The starting design is a 65-residue helical minibinder that rests its first two helices against a largely helical patch of its target, a DUF982 domain-containing protein from Rhizobiaceae.

Target sequence: MSTIDPKHWSKPVTFRVGPGLTFTVTNTEDAARYLLDRWSGEAGPAHKMARQACLDVLAEGLEPEEARSAFIAACEEAGMEVMPEGFHTRPQPRPKKKKGW

Starting sequence: PKKQEEDYIEMVEEIIEKILKRGKKNFKYNKSFLKLLIALFSKLTKKSAKKFIKALKKAIKSIIA

Predicted starting complex, target first:
């Protein structure tokens, strides 16, 4: 293992960050960075719990899915809509770059 | 809180040891990851976090040197 394991989740979390704009987090390390560096909503008790859960998971004291659940709760606390599983509607647009090359 | 903080201490010490054993391998990633741990610890409690922030900063200096 050449790097510290970011503690991937089996299911991603997609949440709304603005009108028609969503963001997707797939692992505990990225969730922790988002909570610390990019959080624009309210940072209440669920935000604190999510930071603690991420630390616990990264320190291998908790299962990665626990941080996923805590992150969802933090998003809901901040008023960010969390999309249902399978919401991801990013079908690949038909890129012209794949044609003819 | 006291039991939970001591558990965090032991677990993070293991992570620091793994990173130090790798030395400067993956330098940018290891530095960034240790900074993330410092930031997360600073949100726990002031008393426990100060001790481990010092340890984490020392680990970063060891990787950089």
């Amino acid at each position: 293992m050449s790097t510290i394991d970011p503690k991937h989740w089996s299911k991603p979390v997609t949440f709304r960050v603005g009108p028609g704009l969503t963001f997707t987090v797939t692992n505990t390390e990225d969730a922790a960075r988002y909570l610390l560096d990019r959080w624009s909503g309210e940072a209440g008790p669920a935000h604190k719990m999510a930071r603690q859960a991420c630390l616990d998971v990264l320190a291998e004291g908790l299962e990665p899915e626990e941080a996923r659940s805590a992150f969802i709760a933090a998003c809901e606390e901040a008023g960010m809509e969390v999309m249902p599983e399978g919401f991801h509607t990013r079908p690949q647009p038909r890129p012209k770059k794949k044609k003819g090359w | 809180p006291k039991k939970q903080e001591e558990d965090y201490i032991e677990m993070v010490e293991e992570i620091i040891e793994k990173i130090l054993k790798r030395g400067k391998k993956n330098f940018k990633y290891n530095k960034s990851f240790l900074k993330l741990l410092i930031a997360l610890f600073s949100k726990l409690t002031k008393k426990s976090a100060k001790k481990f922030i010092k340890a984490l900063k020392k680990a970063i200096k060891s990787i950089i040197a």

On binder helix 1, Y8, M11 and I15 lie along target L55, D56 and A59, while K18 forms a salt bridge with target E60. Helix 2 sets F33, L36 and L40 against a surface running from target I4 through A32 to L55.

Nothing here is measured in a laboratory: the structures are predicted, and each effect is judged from the computed interface. Every candidate is built on the incumbent, the best design so far, and its mutations are kept only if it improves on that design.

How does Y29F with F33Y compare with the starting design in affinity?

Result: It is predicted to fall short. Binder Y29 hydrogen-bonds to target E29 and the I4 backbone, while F33 rests on target I4, E29 and L58. The candidate has no reliable pose, but losing a bonding hydroxyl or adding one to a greasy contact could each be costly.

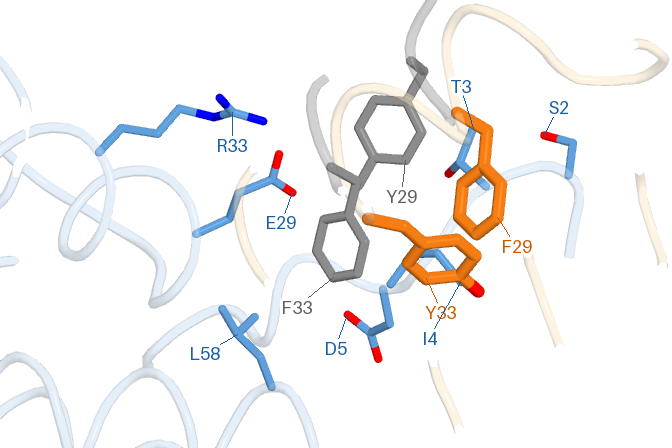
Y29F and F33Y are overlaid on the earlier pose near target I4, E29 and L58, with old side chains gray, new ones orange and target residues blue. Here and below, any dashes link polar atoms that lie close in one sampled model; the discussion ignores those that don't recur across predictions.

Does N26H with L36Y help or hurt?

Result: It hurts predicted binding. Binder N26 only grazes target S2, whereas binder L36 nestles against target E29, A32 and R33. Tyrosine may be too large there, though the candidate's placement is too uncertain to tell.

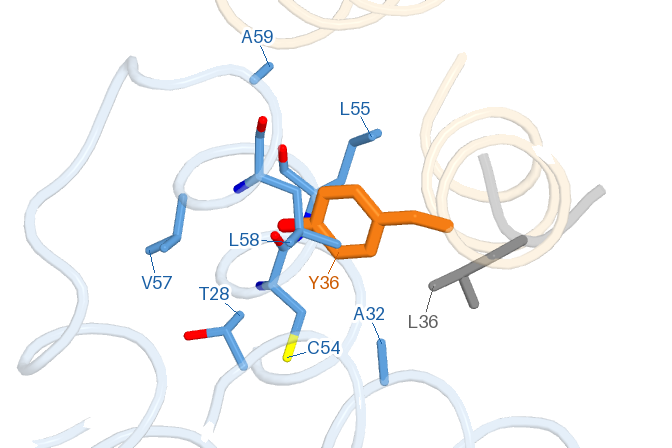
L36Y is overlaid on the earlier pose near target A32, L55 and L58.

Should Y8W with F41Y leave binding intact, or change it?

Result: The predicted change is for the worse. Binder Y8 lies on target L55 and D56, and F41 has no stable contact. Both side chains grow, but without a dependable pose the contacts cannot explain the loss.

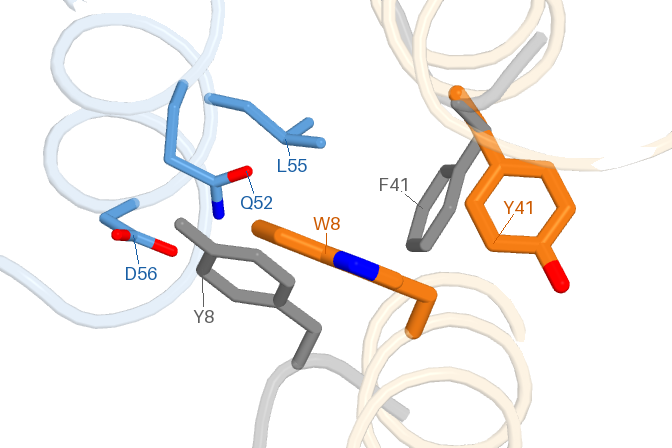
Y8W and F41Y are shown with target Q52, L55 and D56.

How does S32R with K43S compare with the incumbent?

Result: It is predicted to bind far better, and becomes the incumbent. Binder K43 merely leans on target R51, whereas S43 adds hydrogen bonds to it, including through the backbone. Removing a positive charge beside that arginine plausibly helps. R32 trades serine's hydrogen bond to target R33 for packing, despite their like charges. On helix 3, S48 gains a hydrogen bond to target Q52, and K51 meets target A59. Neither mutation can be credited alone.

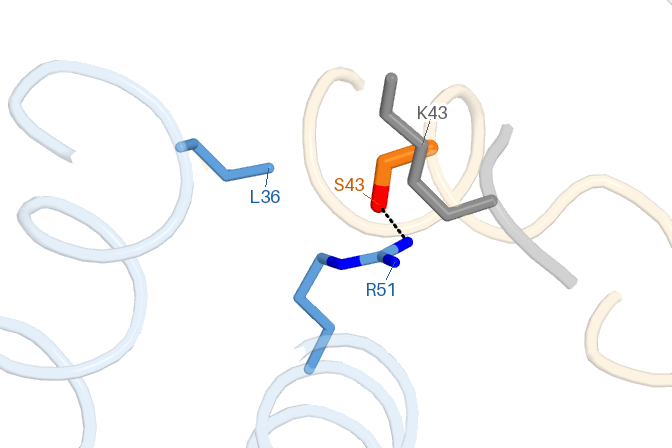
K43S is shown with target L36 and R51.

Does A55F with A59W help or hurt?

Result: It hurts in the prediction. Binder A55 touches target L58 and A59, but F55 keeps only the latter. W59 loses alanine's faint contact with target I4, and the S48 hydrogen bond disappears. The large rings may hold helix 3 away.

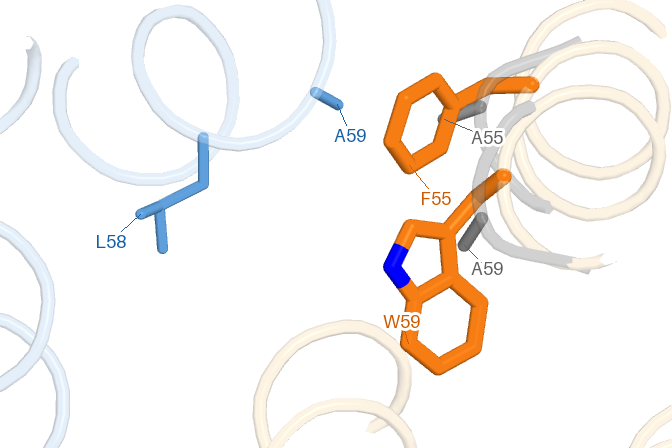
A55F and A59W appear near target L58 and A59, with the old binder overlaid on the new pose.

Should K58E with A59D leave binding intact?

Result: No, predicted binding is far worse. Binder K58 lies against target A59 and E60, but neither new acid holds a contact, and the pose shifts toward helix 1. Repulsion from target E60 is a possible cause.

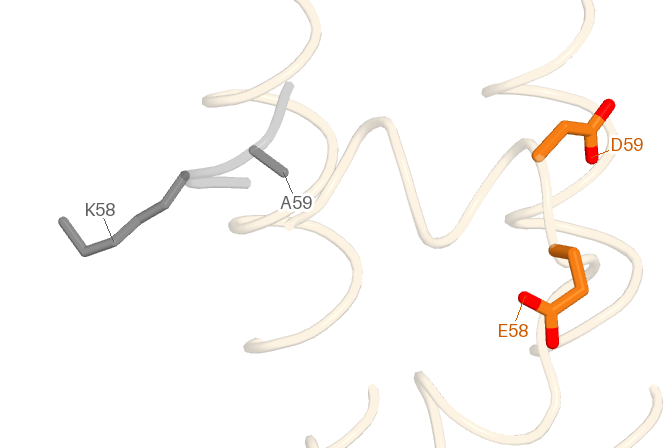
K58E and A59D are shown with the old binder overlaid on the new pose.

How does L36F with I63L measure up?

Result: It falls far short in predicted affinity. Binder F36 keeps leucine's partners and adds target L36 and L58, while L63 loses isoleucine's contact with target I4. The binder shifts, taking F33 and L37 off target L58. Extra contacts at one position need not mean a better interface.

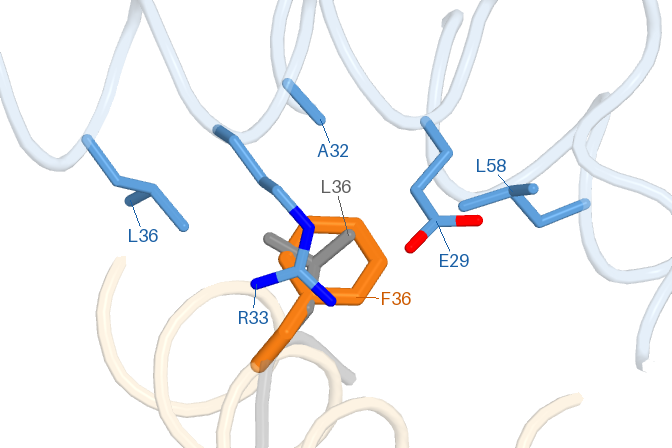
L36F is shown with target E29, A32, R33, L36 and L58.

Does K54I with A55S help or hurt?

Result: It greatly hurts predicted binding. Binder K54 and A55 both touch target A59, and neither replacement keeps hold. The pose moves, separating Y29 and F33 from target E29. Serine may suit this nonpolar spot poorly, though K54I could matter as much.

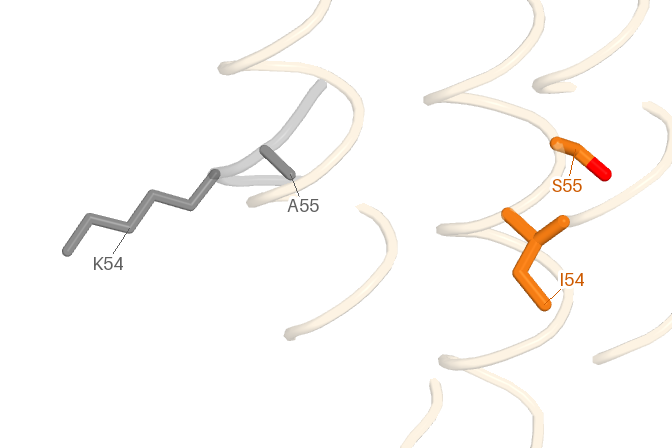
K54I and A55S are shown with the old binder overlaid on the new pose.

Should Y29R with S48E preserve binding, or change it?

Result: It changes predicted binding for the worse. Binder R29 turns tyrosine's hydrogen bond with target E29 into a salt bridge, and E48 bonds to target Q52 as serine does. However, K51 leaves target A59 and A55 leaves target L58, so the longer glutamate may unsettle helix 3.

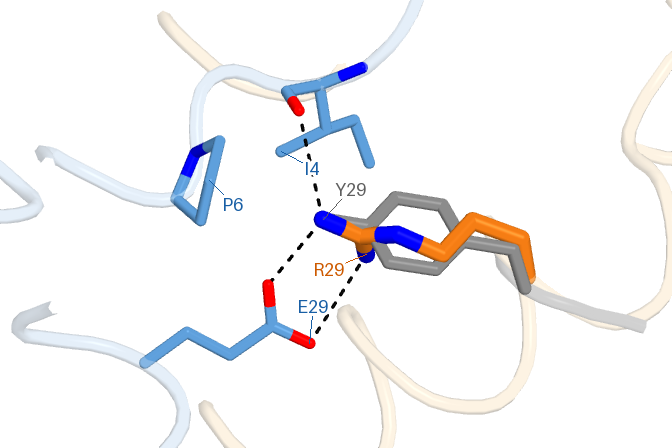
Y29R is shown with target I4, P6 and E29.

How does L44M with K58R compare with the incumbent?

Result: It is predicted to fall far short. Binder L44 sits against target R51, Q52 and L55, and K58 against target A59 and E60. Both mutations are conservative, yet no trustworthy pose emerges, leaving the cause unclear.

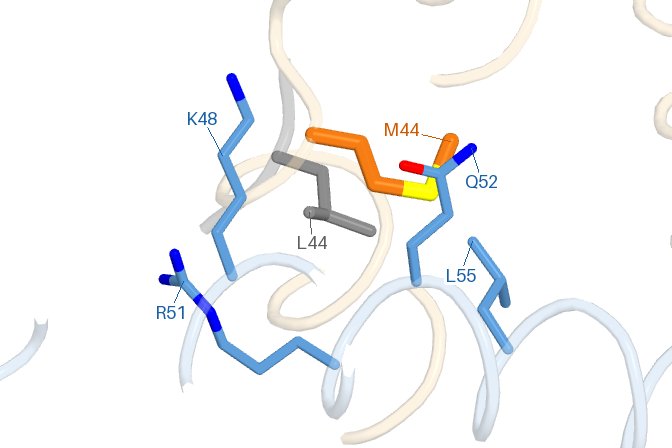
L44M is shown with target K48, R51, Q52 and L55.

Does F27Y with Y29R help or hurt?

Result: It helps predicted binding, and both mutations join the incumbent. Binder position 27 has no lasting target contact before or after. R29 keeps tyrosine's packing on target I4, bonds to that residue's backbone and forms a salt bridge with target E29. This charge pairing is a likely benefit, although F27Y may contribute indirectly. Since Y29R loses alongside S48E, the accompanying mutation matters.

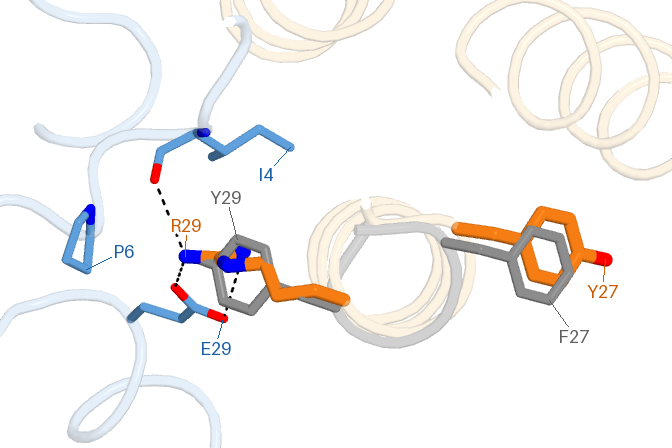
Y29R and F27Y are shown with target I4, P6 and E29.

Should K24A with A59K leave binding intact?

Result: No, modelled binding becomes much worse. Binder position 24 stays off the target, and K59 loses alanine's light touch on target I4. Nearby S62 and I63 also leave that isoleucine, suggesting that lysine disturbs this end of helix 3.

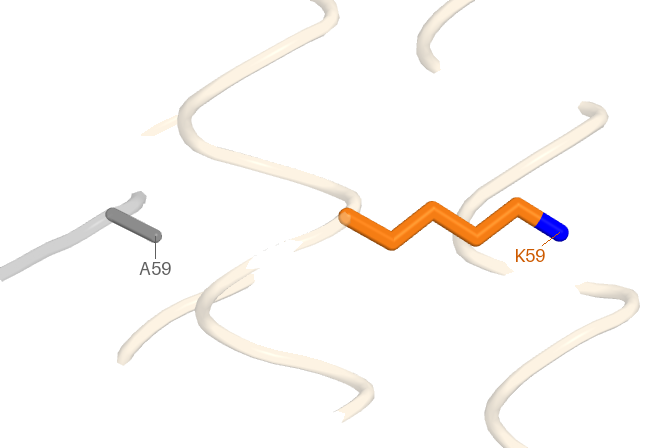
A59K is shown with the old binder overlaid on the new pose.

How does A55R with L56V fare against the incumbent?

Result: Its predicted affinity is far lower. Binder R55 loses alanine's contact with target A59, while position 56 has no stable contact either way. The pose shifts and K51 loses its salt bridge to target D56, perhaps because arginine cannot fit where alanine sits.

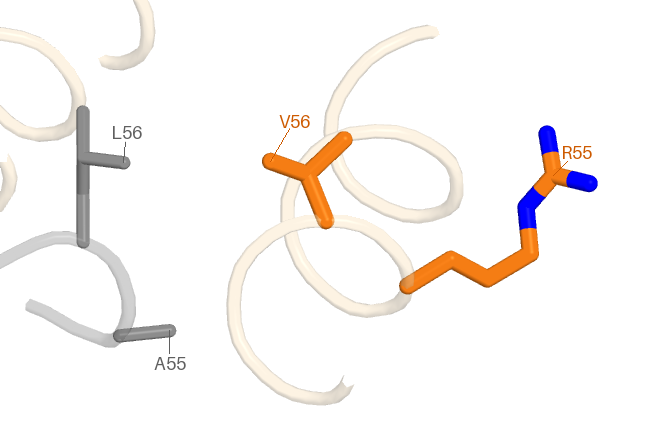
A55R and L56V are shown with the old binder overlaid on the new pose.

Does K54P with A59K help or hurt?

Result: It hurts badly in the prediction. Binder K59 gains a salt bridge to target E60 but also approaches the like charge of target K7. P54 loses lysine's contact with target A59, and K58 leaves that residue too. Proline may also distort the helix.

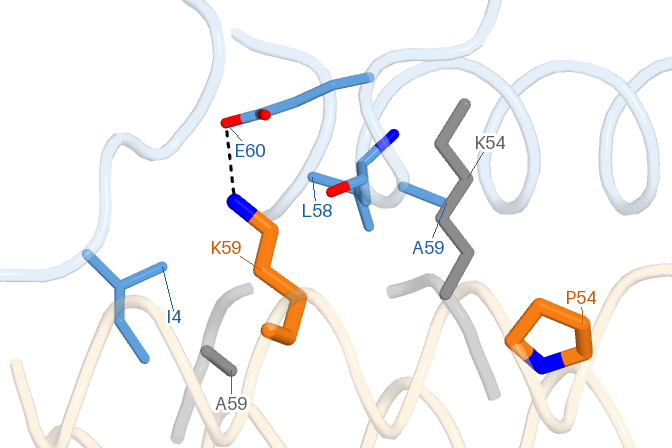
K54P and A59K are shown with target I4, L58, A59 and E60.

Should S48E with A59K preserve binding, or change it?

Result: A large change for the worse is predicted. Binder E48 loses serine's hydrogen bond to target Q52, and K59 finds no steady partner. K51 and K54 also lose contacts as the pose moves, consistent with an unseated helix 3.

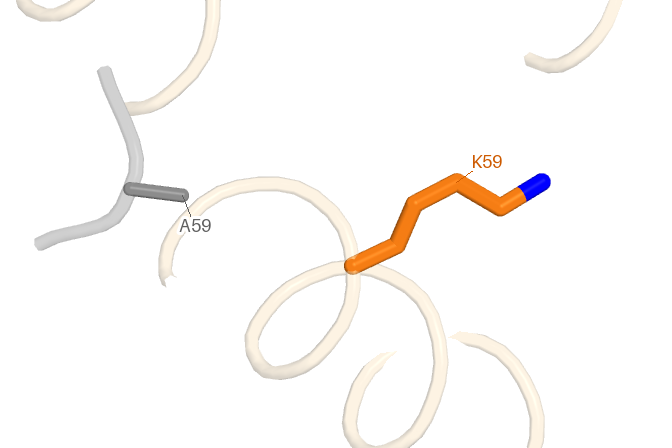
A59K is shown with the old binder overlaid on the new pose.

How does F52R with A55R compare with the incumbent?

Result: It is computed to bind far less well. Binder F52 brushes target L55 and A55 touches target A59, but neither arginine engages, and helix 1 regains contacts in a shifted pose. Long, charged side chains seem ill suited to these nonpolar sites.

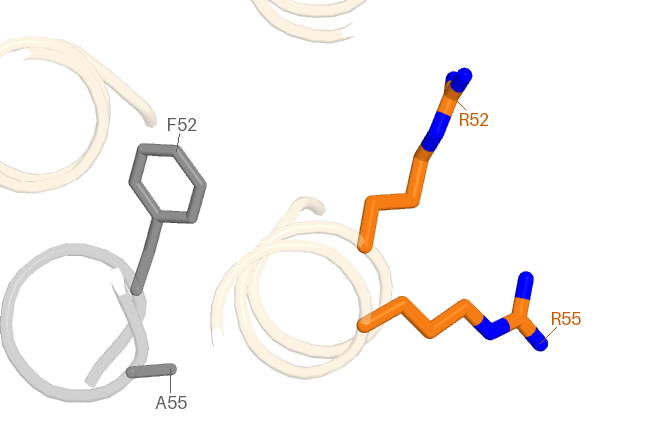
F52R and A55R are shown with the old binder overlaid on the new pose.

Does A55R with A59K help or hurt?

Result: It sharply hurts predicted binding. The alanines' contacts with target A59 and, faintly, I4 vanish. The binder moves, breaking its bonds to target Q52 and D56, which again suggests little room on this face.

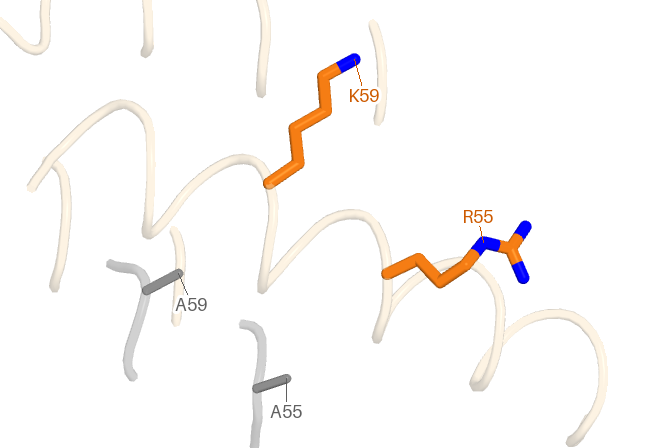
A55R and A59K are shown with the old binder overlaid on the new pose.

Should N30A with A55R leave binding intact?

Result: No, it is predicted to weaken greatly. Binder N30 rests on target I4, which A30 only skims. R55 again loses target A59 as the pose shifts, making it the likelier cause, though it is not tested alone.

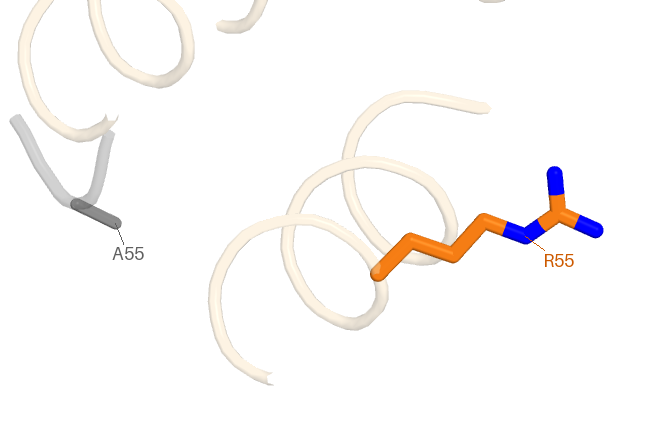
A55R is shown with the old binder overlaid on the new pose.

How does S43K with S62Y measure up?

Result: It falls far short in predicted affinity. Binder S43 hydrogen-bonds to target R51, while S62 touches target I4 and makes a backbone hydrogen bond with target S2. The candidate cannot be placed reliably, but renewed repulsion at position 43 and crowding at 62 are both plausible.

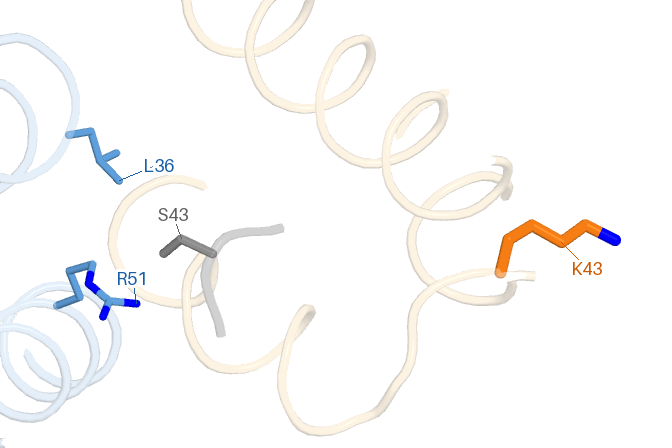
S43K is overlaid on the earlier pose near target L36 and R51.

The best design overall carries F27Y, Y29R, S32R and K43S. It is predicted to bind far better than the start, through a confidently modelled interface built on helices 2 and 3.

Final sequence: PKKQEEDYIEMVEEIIEKILKRGKKNYKRNKRFLKLLIALFSSLTKKSAKKFIKALKKAIKSIIA

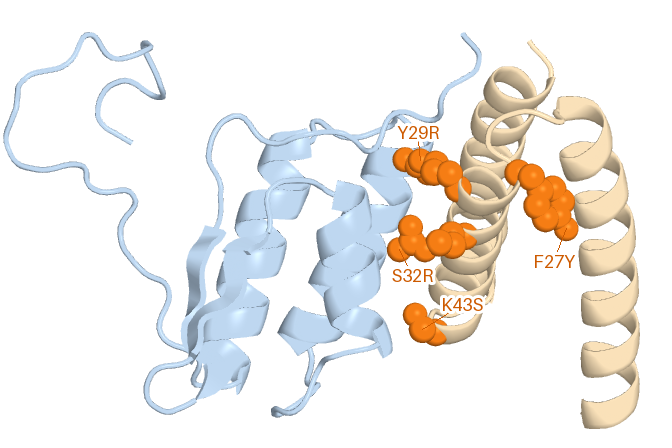
The whole final complex is shown with the target pale blue, the binder pale orange and the mutated side chains as orange spheres.

Against this target, the predictions favor a hydrophobic center: binder F33, L36, L37, L40 and L44 covering the surface around target I4, A32, L36, L55 and L58. At its edges they favor arginine at binder position 29, facing target E29, and a small hydrogen-bonding serine at 43, facing target R51. Those gains come paired with Y27 and R32 respectively, so individual credit remains uncertain.

On helix 3, the predictions favor S48 bonding to target Q52, and K51 and K58 pairing with target D56 and E60. Binder K54 and A55 lie on target A59, while S62 and I63 hold target S2 and I4. Alanine is preferred at binder positions 55 and 59, since every candidate replacing either fares worse. The changes to avoid appear to be bulk or charge at those alanines, acids at binder 48 or 58, proline within helix 3, and aromatic rings in place of binder L36.